Researcher: The binder covers a surface of strands and loops, mixing aromatic and positively charged side chains, on an RNA 2',3'-cyclic phosphodiesterase from Bacillaceae. The target sequence is MTKDPHYFIGLSIPKDIQDFLFSWRKRSEEVLPFKTWIGNGDYHITLSFLGSTSQQQKDALIEDLMKTADTHSGFDLQLSFLQGFGKPESPRVLWLGVEDSSPLADLQADIASGCQHLGFRLDQRSYRSHITIAKQWRGEAVFPSEIYGNNSIVPKDRLFFHVSHFHLFQIHLDRKPRYEPIHTFELLRRSGM

The 63-residue minibinder starts as QPLTLEEALDLAFDYALSYYAQFGGAPDEDFPFTEDELERFAGDLQFLFDLSADDLLAYLRRR

Predicted structure:
Amino acid sequence: MTKDPHYFIGLSIPKDIQDFLFSWRKRSEEVLPFKTWIGNGDYHITLSFLGSTSQQQKDALIEDLMKTADTHSGFDLQLSFLQGFGKPESPRVLWLGVEDSSPLADLQADIASGCQHLGFRLDQRSYRSHITIAKQWRGEAVFPSEIYGNNSIVPKDRLFFHVSHFHLFQIHLDRKPRYEPIHTFELLRRSGM
Amino acid sequence: QPLTLEEALDLAFDYALSYYAQFGGAPDEDFPFTEDELERFAGDLQFLFDLSADDLLAYLRRR
Repeated sequence: MTKDPHYFIGLSIPKDIQDFLFSWRKRSEEVLPFKTWIGNGDYHITLSFLGSTSQQQKDALIEDLMKTADTHSGFDLQLSFLQGFGKPESPRVLWLGVEDSSPLADLQADIASGCQHLGFRLDQRSYRSHITIAKQWRGEAVFPSEIYGNNSIVPKDRLFFHVSHFHLFQIHLDRKPRYEPIHTFELLRRSGM
Repeated sequence: QPLTLEEALDLAFDYALSYYAQFGGAPDEDFPFTEDELERFAGDLQFLFDLSADDLLAYLRRR
């Protein structure tokens, strides 16, 4: 049996926002020694992580996601501030938060439900939307906790953007950028009737 | 290009953190994975990184 590729479902990030995030990385990576920094072209908001997926599962998933997309309208998101998880002195993940969004939560819930019906394992934990910035603190010094709460890595007037589609991403661990959008699902445009 | 064992294990852990990060977790939580999750990741990731499941499980439990 050949090894199945790995996938996730997620939102792409507008190019100008990705450029701001990457510029912040370039200013920060020498003084914030994380093992892994997300690069330009790979910033995203995960909706559902799938992992190993057979061709048969992938084909069924694409059909289901097309139907799900037809029941959801586009919506705006607001990015918030830098947060993380892991010990404050040595965080596992640094991420940029997303303000609560009922349309995003509804879309994510429907996607997760569809994945469960197709045999993907449903996680019991609450979804938390975010953009990963860096992973695995490697500094010898304690992580500078004043980094948390920073809301200036993206200009204030660009913290909002419109979501009109989502993707099925294939994961390529042997290259950069790592995440390839292999299918795009358009949301409905008529939300503002 | 082939990875060393340590490099492959580090990438597998990095991949597992991406999975966990999409869900909630406390800022102070040092080890975010349940035993069930560790076994799932080991089973799922062993072929992606050409690792034995036992080596991957042992590594993930230490991190």

Modeller: Its first helix lies across that surface, flanked by loops and a second helix. All structures and binding effects here are computed, and only experiments could confirm them.

Researcher: What do the binder mutations Phe13Asn, Asp14Val and Glu37Ile do?

Modeller: They are predicted to weaken binding greatly, leaving no reliable pose. Phe13 rested against target Arg92 and Gln136, while Asp14 and Glu37 formed salt bridges with target Lys135 and Arg125. Removing two acids from a basic surface is plausibly costly. The starting sequence remains the working design.

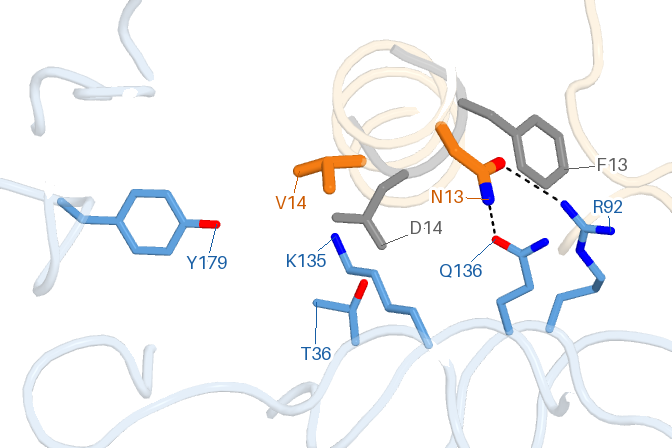
Asp14Val and Phe13Asn near target Thr36, Arg92, Lys135 and Gln136, with old side chains gray, new ones orange and target residues blue. These views use one predicted model apiece and draw its polar contacts as dashes; the description keeps to bonds found in a majority of the models.

Researcher: And Ser18Asp with Phe23Tyr?

Modeller: Predicted affinity increases, so this becomes the working design. In the first helix, Asp18 turns a hydrogen bond to target Lys135 into a salt bridge. Tyr23 keeps the ring against target Asp123 and Arg125 and adds a hydrogen bond to the Asp123 backbone. Either could help.

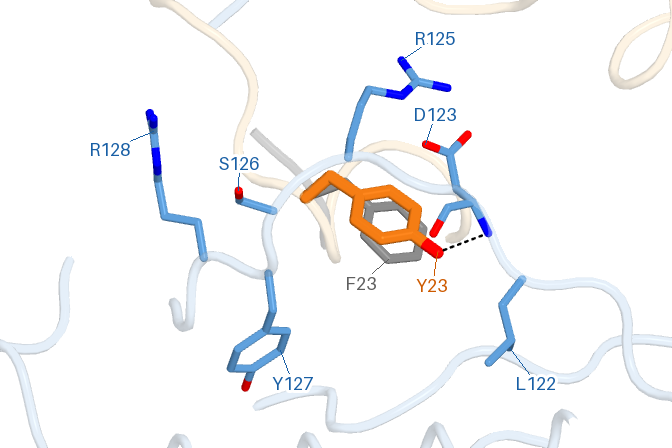
Phe23Tyr beside target Asp123, Arg125 and Tyr127.

Researcher: How about Leu3Phe and Tyr15Glu?

Modeller: Computed binding goes down, and neither is kept. Loop residue Phe3 reaches target Leu173 and Asp174. Glu15 pairs with target Arg178 and hydrogen-bonds to Tyr179, but gives up tyrosine's contacts with target His6, Phe49 and Ile171. That largely nonpolar patch probably prefers a ring.

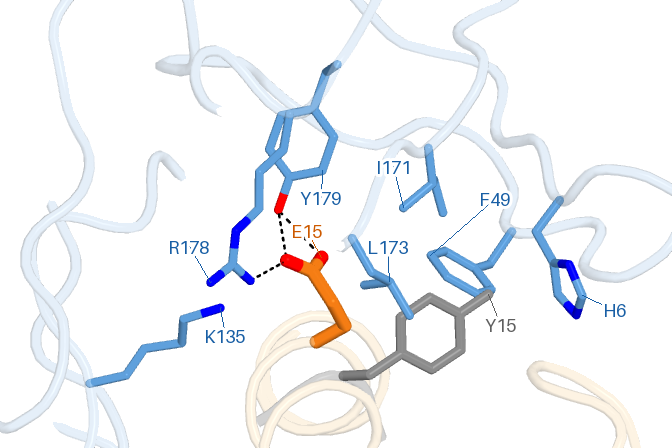
Tyr15Glu among target His6, Phe49, Arg178 and Tyr179.

Researcher: What about Asp10Glu, Tyr19Leu and Ala21Val?

Modeller: This mutant is expected to be a weaker binder and is set aside. Asp10 paired with target Arg138, Tyr19 lay against target Phe49, and Ala21's backbone hydrogen-bonded to target His130. Without a dependable new pose, the cause is unclear.

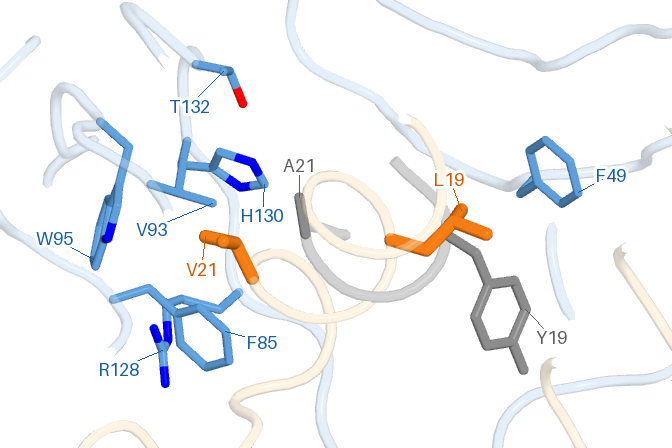
Ala21Val and Tyr19Leu near target Phe49, Val93, Trp95 and His130.

Researcher: Suppose Asp10Glu comes with Arg63Ile?

Modeller: Predicted affinity is essentially unchanged, so the working design stays. The longer acid switches from target Arg138 to Lys35. Terminal Ile63 loses hydrogen bonds to target Arg92 and Gln136 but removes a positive charge near two target arginines, so the effects may cancel.

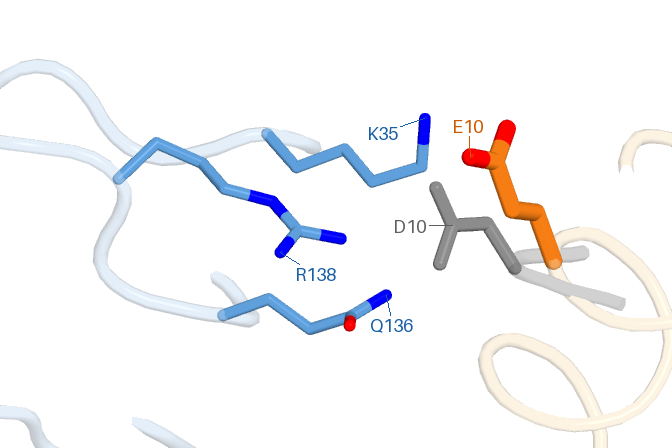
Asp10Glu near target Lys35, Gln136 and Arg138.

Researcher: And Asp10Glu with Phe13Tyr and Phe49Leu?

Modeller: Together they are predicted to strengthen binding, and all are carried forward. Glu10 again pairs with target Lys35. Tyr13 stays against target Gln136 and adds a hydrogen bond to Arg92, a plausible gain from its hydroxyl. The binder's loop residue 49 still touches target Leu173 as leucine.

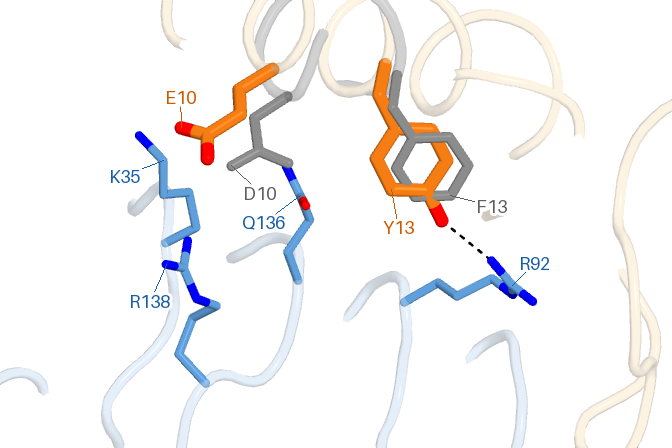
Asp10Glu and Phe13Tyr with target Lys35, Arg92, Gln136 and Arg138.

Researcher: What happens with Asp14Glu, Tyr20Ala and Phe31Gly?

Modeller: Computed binding goes up, making this the working design. Glu14 loses salt bridges to target Lys135 and Arg178, but keeps its hydrogen bond to Thr36 and adds one to Gln136, perhaps through longer reach. Ala20 sheds most of tyrosine's contact with target Phe85 and Arg125, while binder Ala21 now meets target Trp95. Loop position 31 only grazes the target either way.

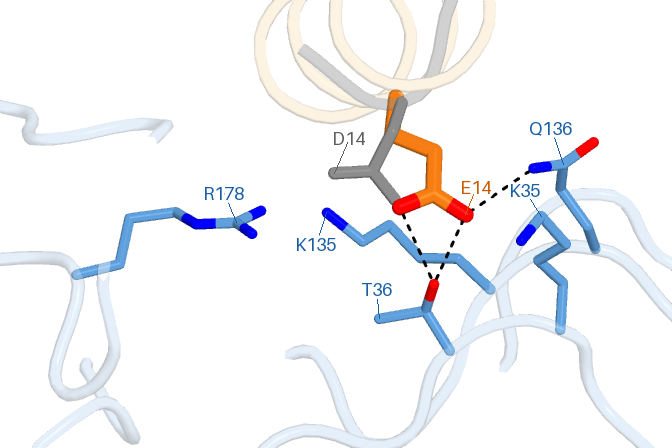
Asp14Glu near target Thr36, Lys135, Gln136 and Arg178.

Researcher: How do Leu11Phe, Ala21Arg and Leu48Val fare?

Modeller: Predicted affinity decreases sharply, with no trustworthy pose, and they are dropped. Ala21 sat against target Trp95 and His130, where a long, charged arginine may not fit. Shortening Leu48 could also cost contact with target His6 and Leu173. Leu11 was peripheral.

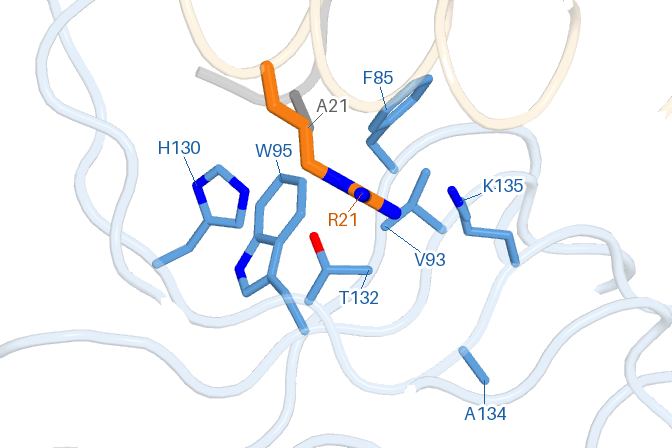
Ala21Arg, laid onto the earlier design's pose, among target Phe85, Val93, Trp95 and His130.

Researcher: What about Tyr15Glu with Pro27Ser?

Modeller: The pair is predicted to weaken binding substantially and is discarded. Glu15 loses the hydrogen bond to target His6 and only brushes Phe49 and Leu173. Neither loop residue at 27 holds a lasting contact, so the missing ring is again the likelier cause.

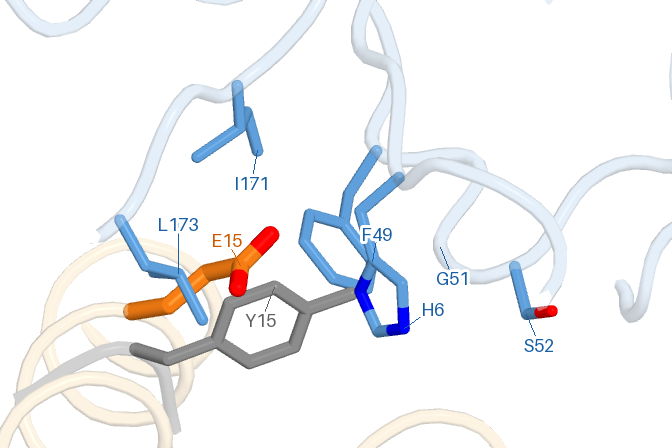
Tyr15Glu near target His6, Phe49, Ile171 and Leu173.

Researcher: And Leu11Glu, Tyr13Gln and Ala21Met?

Modeller: Computed binding goes down steeply, so the working design stands. No pose is convincing. Gln13 removes the ring that met target Gln136, Met21 may be too long for the space beside target Trp95, and Glu11 puts a charge at a formerly nonpolar position.

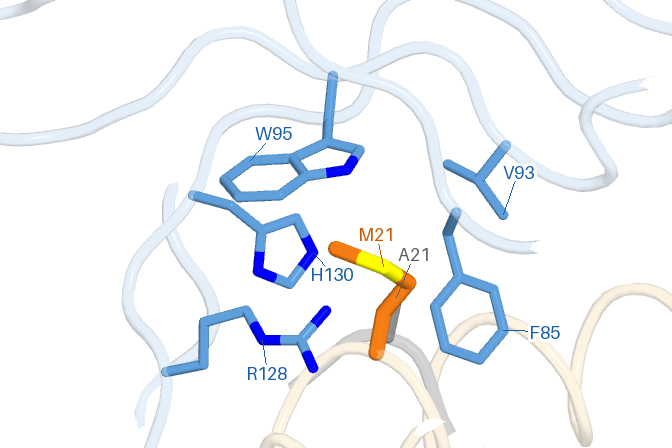
Ala21Met beside target Val93, Trp95 and His130.

Researcher: What comes of Ala21Ser, Gln22Arg, Gly25Phe and Ala26Trp?

Modeller: This is expected to be a much weaker binder and is not kept. Polar Ser21 loses target Trp95 and scarcely reaches His130. Arg22 touches target Thr46 and Phe49 but loses glutamine's hydrogen bonds to the backbones of Phe49 and Arg128. The new loop rings contact target Phe85, Arg125 and Arg128, apparently without compensating.

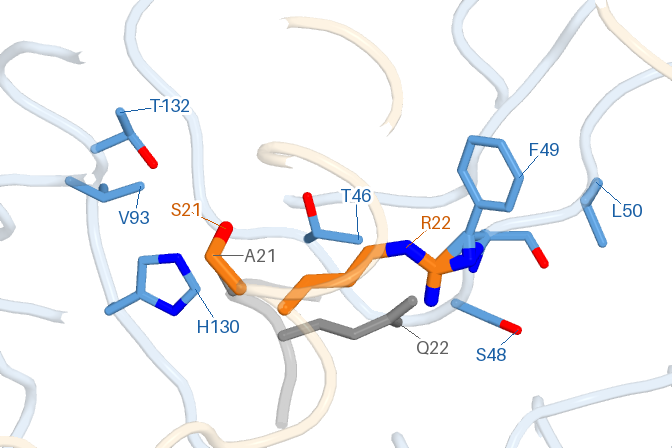
Gln22Arg and Ala21Ser near target Thr46, Phe49, His130 and Thr132.

Researcher: How about Glu10Ala, Tyr15Phe, Tyr19Met and Glu37Tyr?

Modeller: Predicted affinity decreases greatly, no clear pose emerges, and none is retained. The mutations remove acids that paired with target Arg138 and Arg125, the hydroxyl available to target His6, and a ring against target Phe49. Any of these could matter.

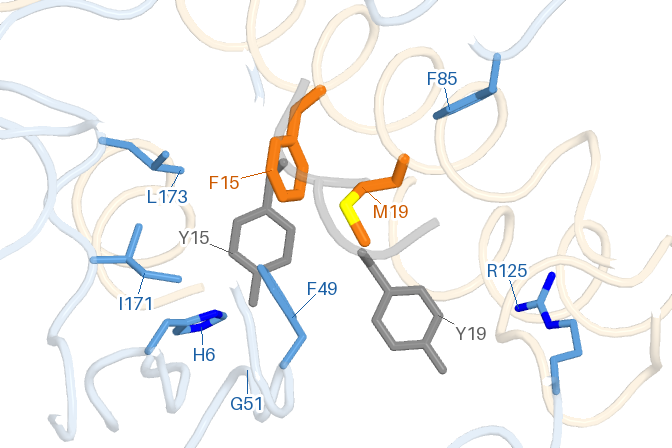
Tyr15Phe and Tyr19Met, laid onto the earlier design's pose, near target His6, Phe49 and Leu173.

Researcher: And Leu3Phe, Ala21Val, Ala26Gly and Phe47Gly?

Modeller: This mutant is expected to be a stronger binder and becomes the working design. Val21 keeps target Trp95 and His130 and adds Phe85 and Val93, suggesting that a compact branched group fills this pocket. Phe3 touches target Asp174, and both glycines replace loop residues with little contact. Val21 and Phe3 each appeared in a mutant with lower predicted affinity, so context matters.

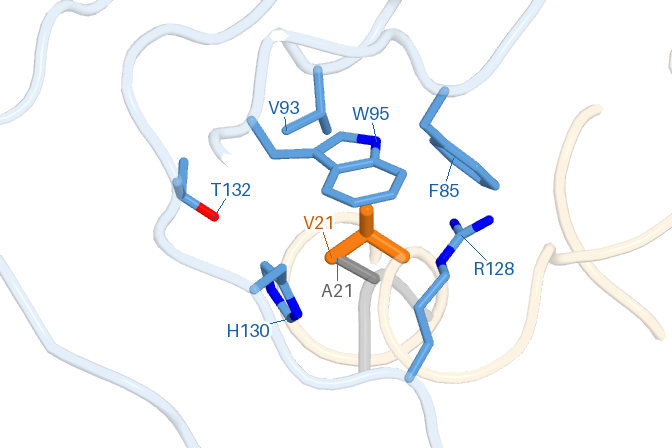
Ala21Val among target Phe85, Val93, Trp95 and His130.

Researcher: What do Pro27Ser, Pro32Arg and Arg40Gln do?

Modeller: They are predicted to weaken binding markedly and are left out. Pro32 nestled against target Phe85 and Arg92, whereas arginine hardly touches Arg92 and may be repelled. In the second helix, Gln40 still meets target Arg121 but loses the hydrogen bond to its backbone. Replacing two prolines might also loosen the loop.

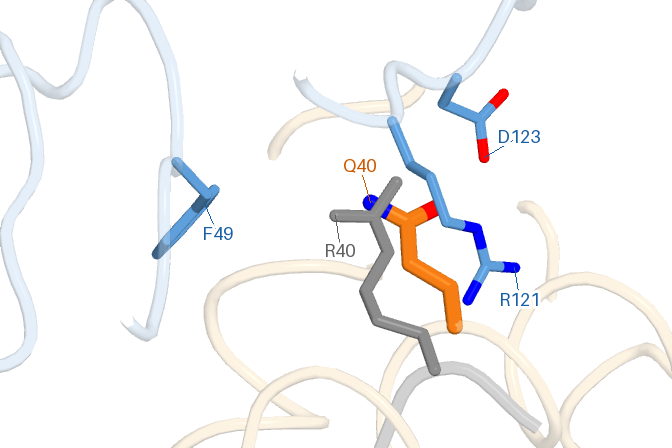
Arg40Gln near target Phe49, Arg121 and Asp123.

Researcher: What about Gly24Pro and Asp28Asn?

Modeller: Computed binding holds about level, and the working design is unchanged. Pro24 settles against target Arg128. Asn28 lets go of target Lys87, which binder Asp30 picks up, so this loop seems able to trade contacts.

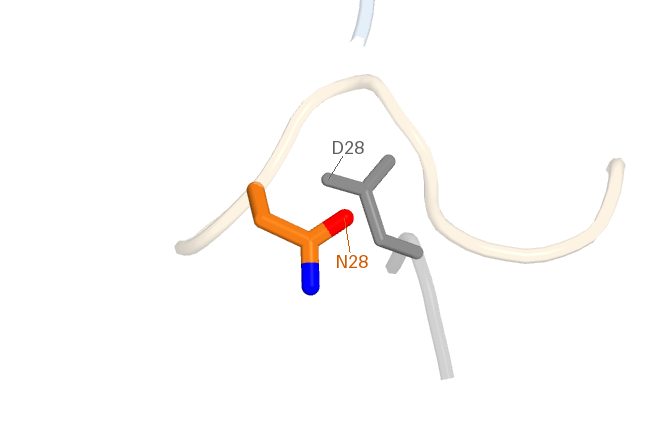
Asp28Asn, with the old binder laid onto the new pose and no target residue close enough to draw.

Researcher: And Ala20Ser, Pro32Arg and Glu37Asp?

Modeller: Predicted affinity decreases heavily, with no credible pose, so they are not adopted. Ala20 and Pro32 both touched target Phe85, which probably suits polar replacements poorly. The shorter Asp37 may also struggle to reach target Arg125.

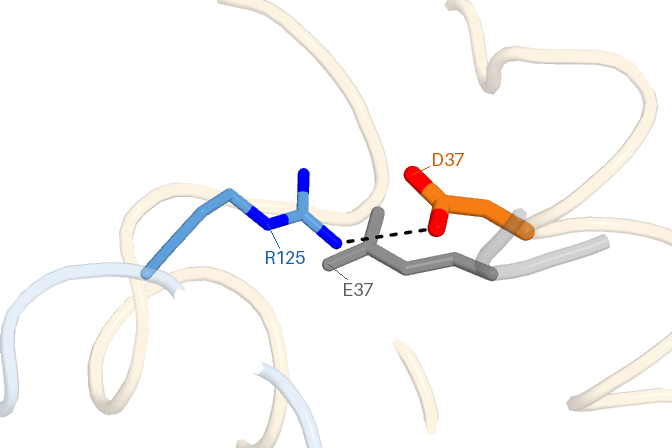
Glu37Asp beside target Arg125.

Researcher: Which design comes out best overall?

Modeller: The working design that last gained Leu3Phe, Ala21Val, Ala26Gly and Phe47Gly. It has a confidently modelled interface and is expected to be a much stronger binder than the start. Its sequence is QPFTLEEALELAYEYALDYAVQYGGGPDEDGPFTEDELERFAGDLQGLLDLSADDLLAYLRRR

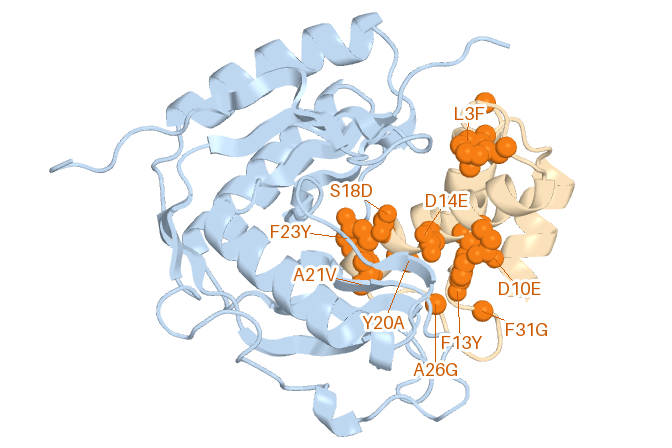
The final complex, target pale blue and binder pale orange, with side chains that differ from the start as orange spheres.

Researcher: What does this target want from a binder?

Modeller: Every mutant combines mutations, so individual roles are inferred. The predictions favor a first helix with acids at 10, 14 and 18, facing target Lys35, Arg138, Thr36, Gln136 and Lys135. They favor tyrosines at 13 by target Arg92, at 15 by His6 and Phe49, and at 19 and 23 by Asp123. Binder position 21 suits a compact nonpolar residue such as valine, between target Phe85, Val93, Trp95 and His130.

Around that helix, they favor keeping Pro32 against target Phe85, Glu37 paired with target Arg125, and Leu48 against target His6 and Leu173. They disfavor an acid at 15, long or polar side chains at 21, arginine at 32, and stripping away the acids that face this basic surface.